# Designing a minibinder against an oxidoreductase gamma subunit

The target is the gamma subunit of bacterial pyruvate:ferredoxin oxidoreductase and related 2-oxoacid:ferredoxin oxidoreductases, or possibly one domain of it.

Target sequence: MTSTSCLLCGVGGQGTVLASKLLAYAYMQQGKSVRTAETIGMAQRGGCVVSHVRAGAEIHSPLIPKGKADVMIAFEPAEAVRCLPFLKQGGTVVVNQKAVKPVTASLSGLAYTGAEMLEYLQSAGIRTILIDGDAVCAACQSPKVLNIALLAAAANTDALGISVAQLKDAVQKLVPEKFHALNLGAIEYVCNR

Starting binder sequence: QEFERILQFYDDDKYPPLIVPYSIFAQVKYADGDERNVRVNDNYTLKLIPFDDDDYQGEAIEITVYDNKTGEELGSTVLDGFWGEEALFN

Modelled complex:
Amino acid sequence: MTSTSCLLCGVGGQGTVLASKLLAYAYMQQGKSVRTAETIGMAQRGGCVVSHVRAGAEIHSPLIPKGKADVMIAFEPAEAVRCLPFLKQGGTVVVNQKAVKPVTASLSGLAYTGAEMLEYLQSAGIRTILIDGDAVCAACQSPKVLNIALLAAAANTDALGISVAQLKDAVQKLVPEKFHALNLGAIEYVCNR
Amino acid sequence: QEFERILQFYDDDKYPPLIVPYSIFAQVKYADGDERNVRVNDNYTLKLIPFDDDDYQGEAIEITVYDNKTGEELGSTVLDGFWGEEALFN
């Protein structure tokens, strides 16, 4: 039985918890034990929310040790770089290419660009899968599909251990029916590119 | 097959992490924005405000952490996806 540790990095309200719940369900349908944790920064409203999802035969802690994440799903490039210490050697990063400038970056006066962070990942030889989140959200006519788009891209890799069909099943079981067409459409859009 | 979910609240190693099980949400009603304050230990209280919003694809919860000694708000966040939990337990 293969074990997988997946880290999801975003901020409050971006759908990291829904994404982690969909993963947990899919792994449990494979017969795996699952432990999850949301870690939340207390320093500001809308602070970082990092979800840990661990699945396998025997999981002793919901928190992923540094250097042990098989896959990272990052909602923007700076989150990917900030959480990079969790990624294992040879791990995979799935990241939305659009930068979201945090308030702290503005206060520091430092120039911040998503392109610099993406270039860092690539130059470090990290397997990086870019998602144009704005394009997916435009095609689906909703800004709220970024989480499922990133998850679908991750499901297309070997690292996640979840098939696209298993992801669609999780959506149908957990997401309110009102939002099924939206989320299934986003999965199909990402996976047919 | 086992299943566990927790929350951890942290602040740059200055505070010990606050760890709570997701079962604290069993004390919260998911209608009409009902507010509930849950004292989690001598040091911290959580204010929990459930709401329903299409932007979160249904039920979500606003969580604010308070220092019991000072009354200070230490941080807040919104977590999505607070429906369908029973499906995770089969």
């Amino acid at each position: 039985m293969t074990s997988t540790s997946c880290l999801l990095c975003g901020v409050g309200g971006q759908g990291t918890v829904l994404a982690s719940k969909l993963l947990a369900y899919a792994y449990m349908q494979q017969g795996k034990s699952v432990r999850t944790a949301e870690t939340i920064g207390m320093a500001q409203r809308g602070g970082c929310v990092v979800s840990h999802v661990r699945a396998g035969a025997e999981i002793h802690s919901p928190l992923i040790p540094k250097g042990k994440a098989d896959v990272m799903i990052a909602f923007e490039p700076a989150e990917a770089v900030r959480c990079l210490p969790f990624l294992k050697q040879g791990g995979t990063v799935v990241v939305n290419q659009k930068a979201v400038k945090p308030v702290t970056a503005s206060l520091s006066g430092l120039a911040y660009t998503g392109a610099e962070m993406l270039e860092y990942l690539q130059s470090a030889g990290i397997r990086t899968i870019l998602i144009d989140g704005d394009a997916v959200c435009a095609a689906c006519q909703s800004p709220k599909v970024l989480n499922i788009a990133l998850l679908a891209a991750a499901a297309n890799t070997d690292a996640l251990g979840i098939s696209v069909a298993q992801l669609k099943d999780a959506v149908q079981k957990l997401v309110p029916e009102k939002f099924h067409a939206l989320n299934l459409g986003a999965i199909e859009y990402v996976c047919n590119r | 097959q086992e299943f566990e979910r927790i929350l951890q609240f942290y602040d740059d190693d200055k505070y010990p992490p606050l760890i709570v099980p997701y079962s604290i949400f069993a004390q919260v009603k998911y209608a009409d924005g009902d507010e509930r304050n849950v004292r989690v230990n001598d040091n911290y209280t959580l204010k929990l405000i459930p709401f329903d919003d299409d932007d979160y694809q249904g039920e979500a919860i606003e969580i604010t952490v308070y220092d019991n000694k000072t009354g200070e708000e230490l941080g807040s966040t919104v977590l999505d996806g607070f429906w369908g939990e029973e499906a995770l337990f089969n």

All structures and outcomes here are computed predictions, with no laboratory measurement behind them.

## The first strand and the glycine-rich loop

The first mutant changes F to W at position 3 and L to R at position 7, and its predicted affinity decreases. The binder's F3 packs against target M28 and V34, whereas W3 lies against target V81, R82 and M117 in a shifted pose. R7 finds no lasting partner. Either mutation could be displacing the binder's first strand.

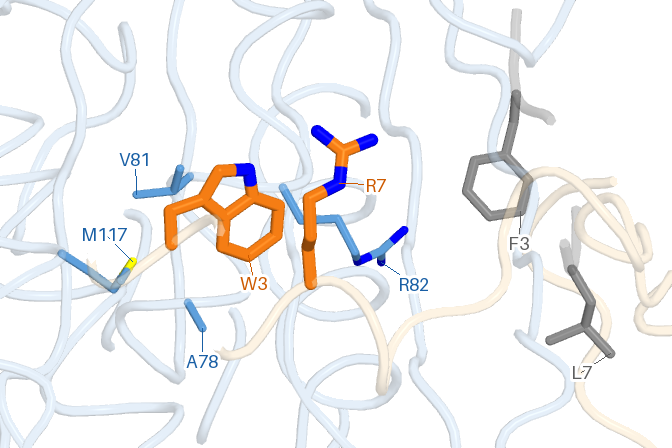
F to W at position 3 and L to R at position 7 near target V81, R82 and M117, with the old binder overlaid on the new pose (old side chains gray, new orange, target residues blue). These views use one predicted model apiece and draw its polar contacts as dashes; the discussion ignores those that don't recur across predictions.

With Q to N at position 8 and E to D at position 62, binding is expected to stay level with the parent sequence. N8 loses the backbone hydrogen bonds to target E38 and I40, and position 62 has no stable contact in either form. The pose shifts, and new packing by binder F3 may compensate.

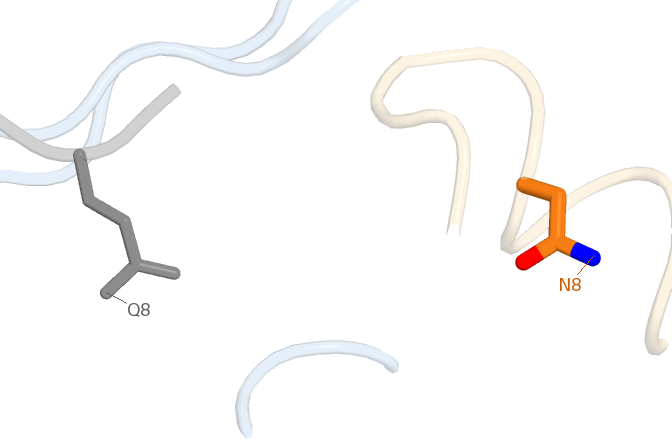
Q to N at position 8, with the old binder overlaid on the new pose and no target residue near enough to draw.

The next mutant carries F to Q at position 9 and D to E at position 80. Predicted affinity worsens. The pose moves, and Q9 meets target P102 instead of the hydrophobic I40 and M42. E80 hydrogen-bonds along the target backbone from G15 to L18 but loses packing on V17 and L18. Lost nonpolar contact may outweigh the added bonds.

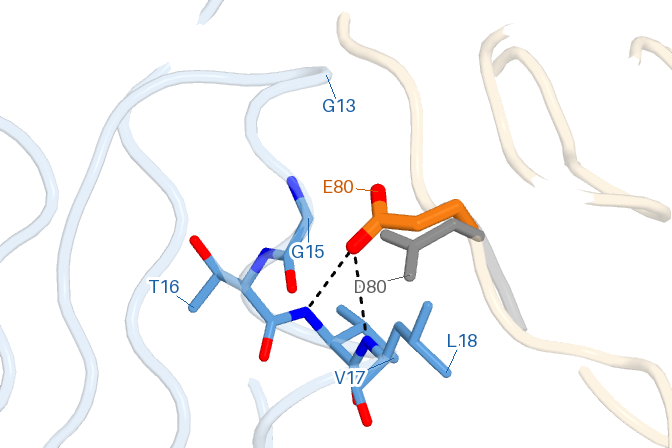
D to E at position 80, beside target G13 and G15 to L18.

## Binder loops and the strand pairing

For Q to E at position 57 with W to S at position 83, predicted affinity is maintained. E57 still reaches target F179 and N183, though it loses a hydrogen bond to K144. S83 keeps the backbone bond to target K21 while giving up L18, L174 and V175, which suggests that the tryptophan's packing is dispensable.

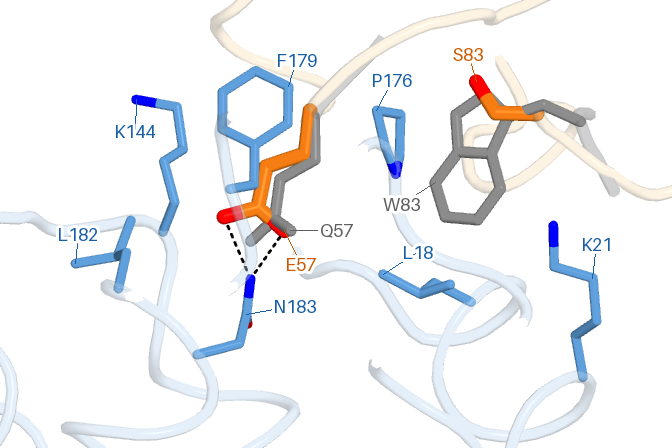
Q to E at position 57 and W to S at position 83, with target L18, K21, K144, F179 and N183.

With E to H at position 4 and V to L at position 78, binding is expected to weaken relative to the parent sequence. Binder E4 pairs with the backbone of target V34 and T36 and forms a salt bridge with R35. H4 lacks that bridge and pairs with T36 and E38, so the strand appears to slip out of register. L78 also loses a backbone bond to target G13.

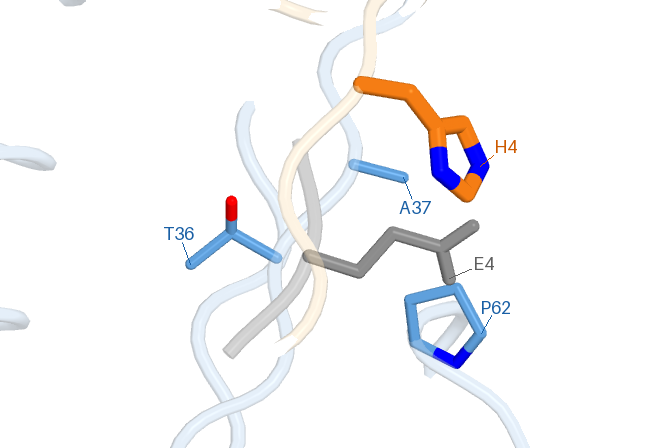
E to H at position 4 near target T36, A37 and P62, with the old binder overlaid on the new pose.

Another mutant carries I to W at position 6 and L to Y at position 7. Predicted affinity improves. W6 retains the backbone bonds to target T36 and E38 but loses packing on A37 and P62. Y7 rests against target E38, which the leucine only grazes. Aromatic residues suit β-strands and may steady the pairing, although neither can be credited alone. This mutant becomes the parent sequence.

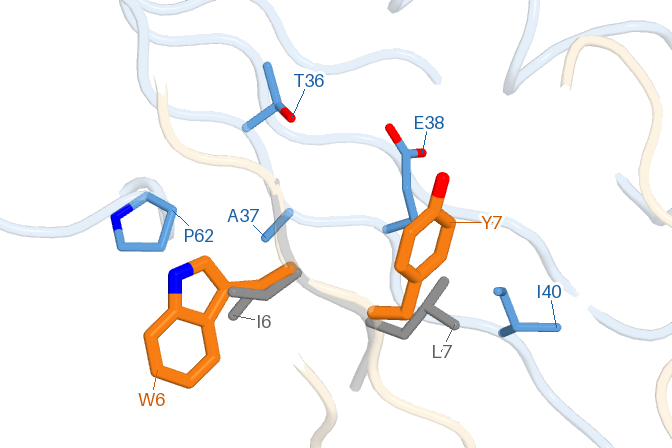
I to W at position 6 and L to Y at position 7, with target T36 to E38, I40 and P62.

For R to S at position 5 with Y to E at position 10, predicted affinity decreases sharply. Binder R5 hydrogen-bonds to target S20 and T36 and forms a salt bridge with E38. Binder Y10 packs along target T39 to G41 and pairs with the backbone of I40 and M42. Neither replacement holds a contact, suggesting that the pairing comes undone.

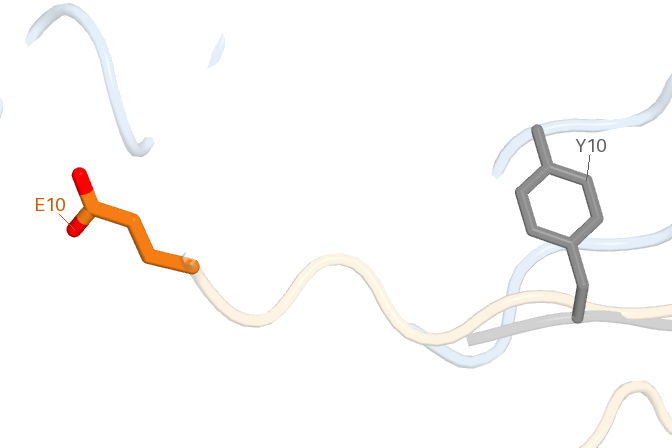
Y to E at position 10, with the old binder overlaid on the new pose and no target residue within drawing range.

## The second helix, the M42 patch and the strand ends

With D to E at position 55 and L to F at position 88, binding is expected to fall far below that of the parent sequence. E55 loses a backbone bond to target K144. F88 extends the leucine's packing on target A24 and Y25 to K21, M28 and L174. These contacts do not explain so large a drop.

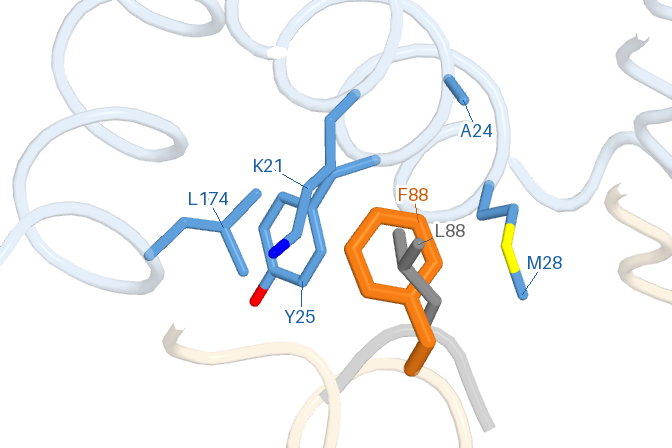
L to F at position 88, among target K21, A24, Y25, M28 and L174.

The next mutant carries E to M at position 4 and F to K at position 9. Predicted affinity worsens greatly. M4 cannot form the salt bridge to target R35, and charged K9 abandons target I40 and M42. The pose shifts, with binder L18 and V20 taking over the backbone pairing, apparently a poor substitute.

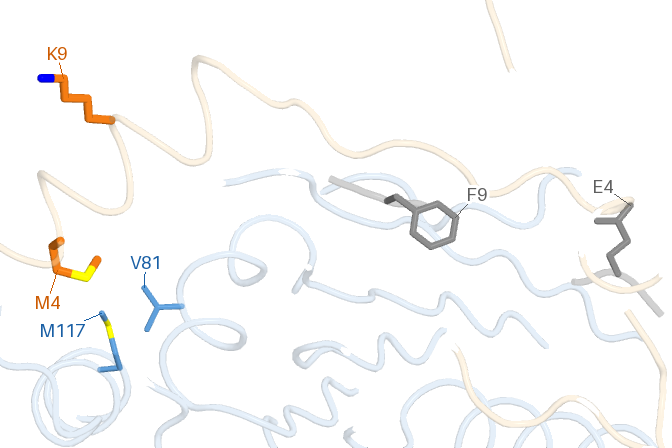
E to M at position 4 and F to K at position 9, with target V81 and M117 and the old binder overlaid on the new pose.

For V to F at position 65 with E to S at position 85, predicted affinity decreases steeply. F65 reaches target M42 more fully than valine does, but binder D11 and T77 lose contacts at that patch, perhaps through crowding. The short S85 also largely withdraws from target K21.

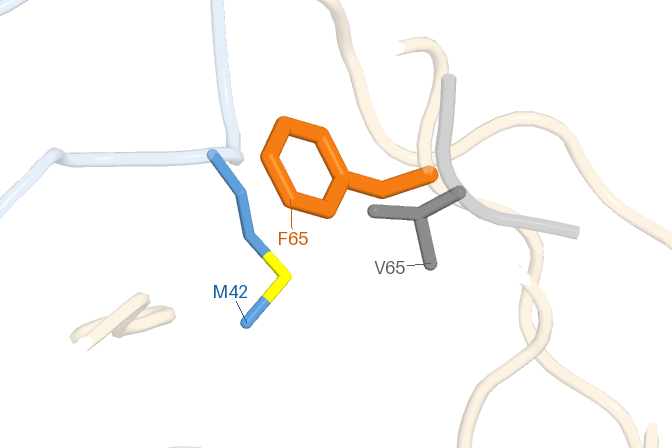
V to F at position 65, beside target M42.

With L to K at position 74 and E to K at position 85, binding is expected to be much weaker than for the parent sequence. Position 74 only brushes target M42 in either form. K85 loses contact with target K21, as might be expected of like charges.

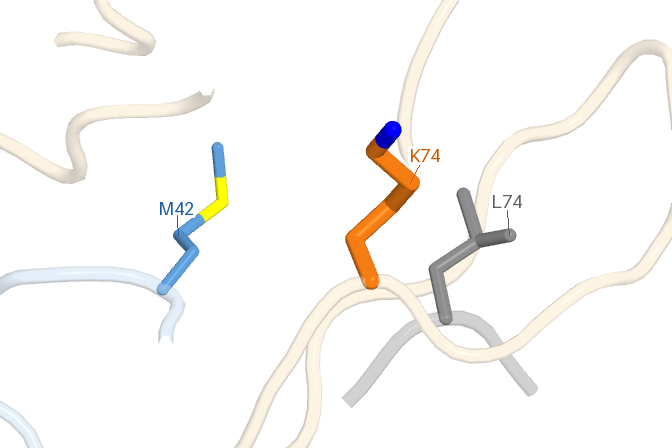
L to K at position 74, near target M42.

A further mutant carries F to H at position 3 and E to K at position 4. Predicted affinity worsens severely. Both positions lose their hold on the target, and binder Q1 and E2 lose contacts too. Histidine is probably too polar for target M28 and V34, while lysine would repel target R35.

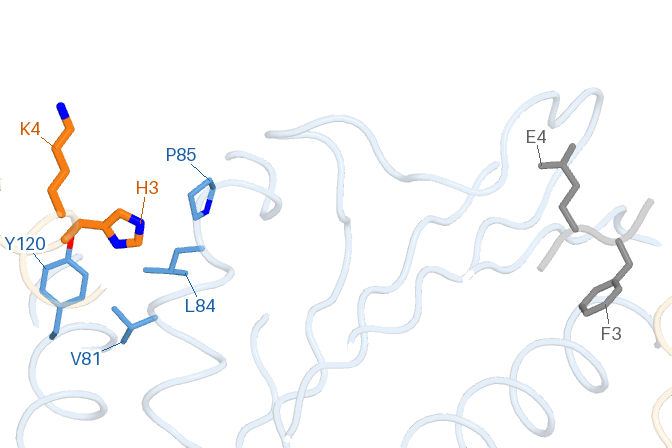
F to H at position 3 and E to K at position 4, with target V81, L84, P85 and Y120 and the old binder overlaid on the new pose.

For Y to I at position 10 with E to D at position 85, predicted affinity decreases greatly. I10 keeps the backbone pairing but no longer packs on target I40 and G41, and a salt bridge from D85 to target K21 does not rescue the mutant. The flat ring may matter at position 10, although every replacement of binder E85 also accompanies a large predicted loss.

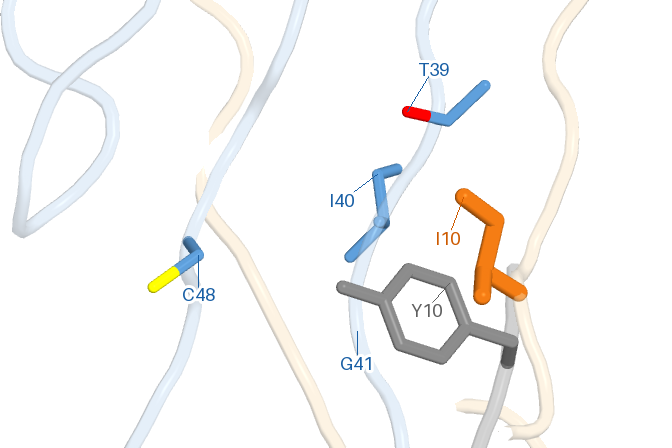
Y to I at position 10, with target T39, I40, G41 and C48.

## The K144 contact and the first strand's side chains

With D to L at position 55 and E to M at position 62, binding is expected to drop far below that of the parent sequence. L55 loses the backbone bond to target K144, and M62 loses a marginal contact with target R45. These small changes leave the size of the drop unexplained.

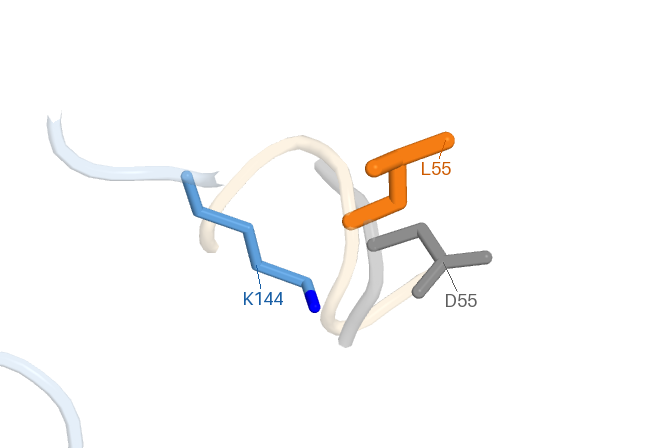
D to L at position 55, near target K144.

The next mutant carries R to F at position 5 and A to Y at position 87. Predicted affinity worsens sharply. F5 trades the arginine's polar bonds for packing on target E38 and I40, and Y87 presses against target Y25 and L174. The strand slides, pairing binder W6 with target I40. Either bulky ring might force this change of register.

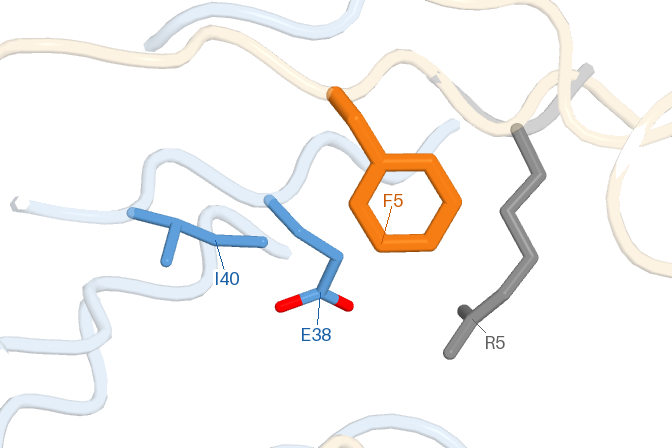
R to F at position 5 beside target E38 and I40, with the old binder overlaid on the new pose.

For Q to I at position 8 with D to G at position 55, predicted affinity increases. I8 keeps the backbone bonds to target E38 and I40 and the packing on T39, and its β-branched side chain may stabilize the strand. G55 all but leaves target K144, so that contact seems unnecessary. Either mutation may supply the gain, and both enter the parent sequence.

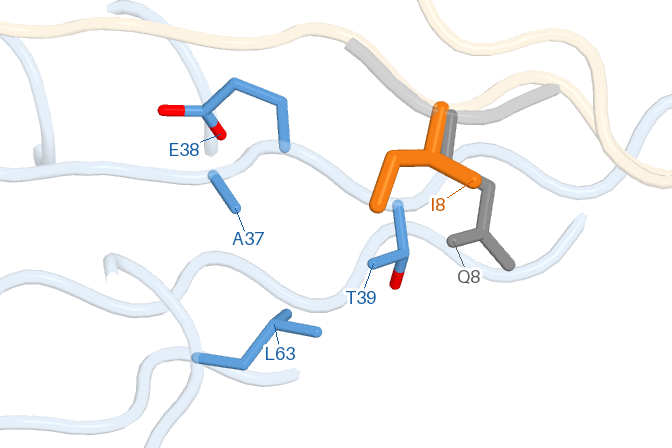
Q to I at position 8, with target A37, E38, T39 and L63.

With E to K at position 2 and R to S at position 5, binding is expected to stay level with the parent sequence. The salt bridges to target R35 and E38 disappear, but K2 keeps its backbone bonds and S5 still hydrogen-bonds to target T36. This tolerance points toward the mutation at position 10 in the earlier S5 mutant, although the parent sequences differ.

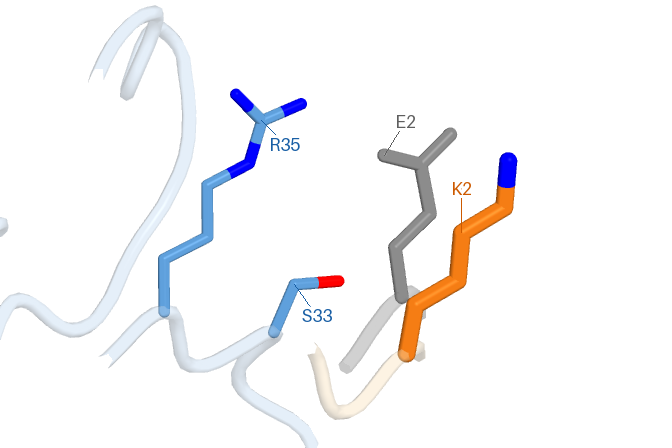
E to K at position 2, beside target S33 and R35.

## What the target asks of a binder

The best design combines I to W at position 6, L to Y at position 7, Q to I at position 8 and D to G at position 55. Its interface is modelled with confidence, and its predicted binding is far better than that of the starting design.

Final binder sequence: QEFERWYIFYDDDKYPPLIVPYSIFAQVKYADGDERNVRVNDNYTLKLIPFDDDGYQGEAIEITVYDNKTGEELGSTVLDGFWGEEALFN

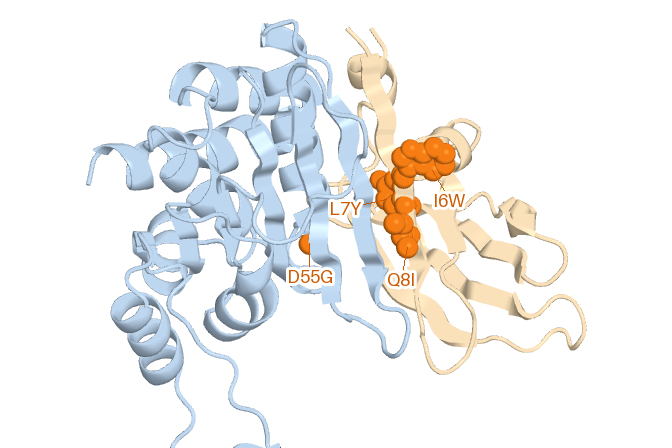
The final complex, with the target pale blue, the binder pale orange and the side chains that differ from the start as orange spheres.

The predictions favor a binder strand that pairs in register with the target backbone from V34 to M42, with strand-forming residues such as W, Y and I at binder positions 6 to 8. Along that strand they favor F3 against target M28 and V34, acidic E4 opposite target R35, F9 over target I40 and M42, and aromatic Y10 along target T39 to G41. Elsewhere they favor keeping binder E85 near target K21, and glycine over larger replacements at binder position 55.

Because the mutations come in pairs, these preferences are inferences. Binder positions 2, 57 and 83 appear tolerant, and position 5 can accept serine. The predictions argue against polar replacements for binder F3 and F9, loss of the acid at position 4, and added bulk at positions 65, 87 and 88, where extra contact comes with weaker modelled binding.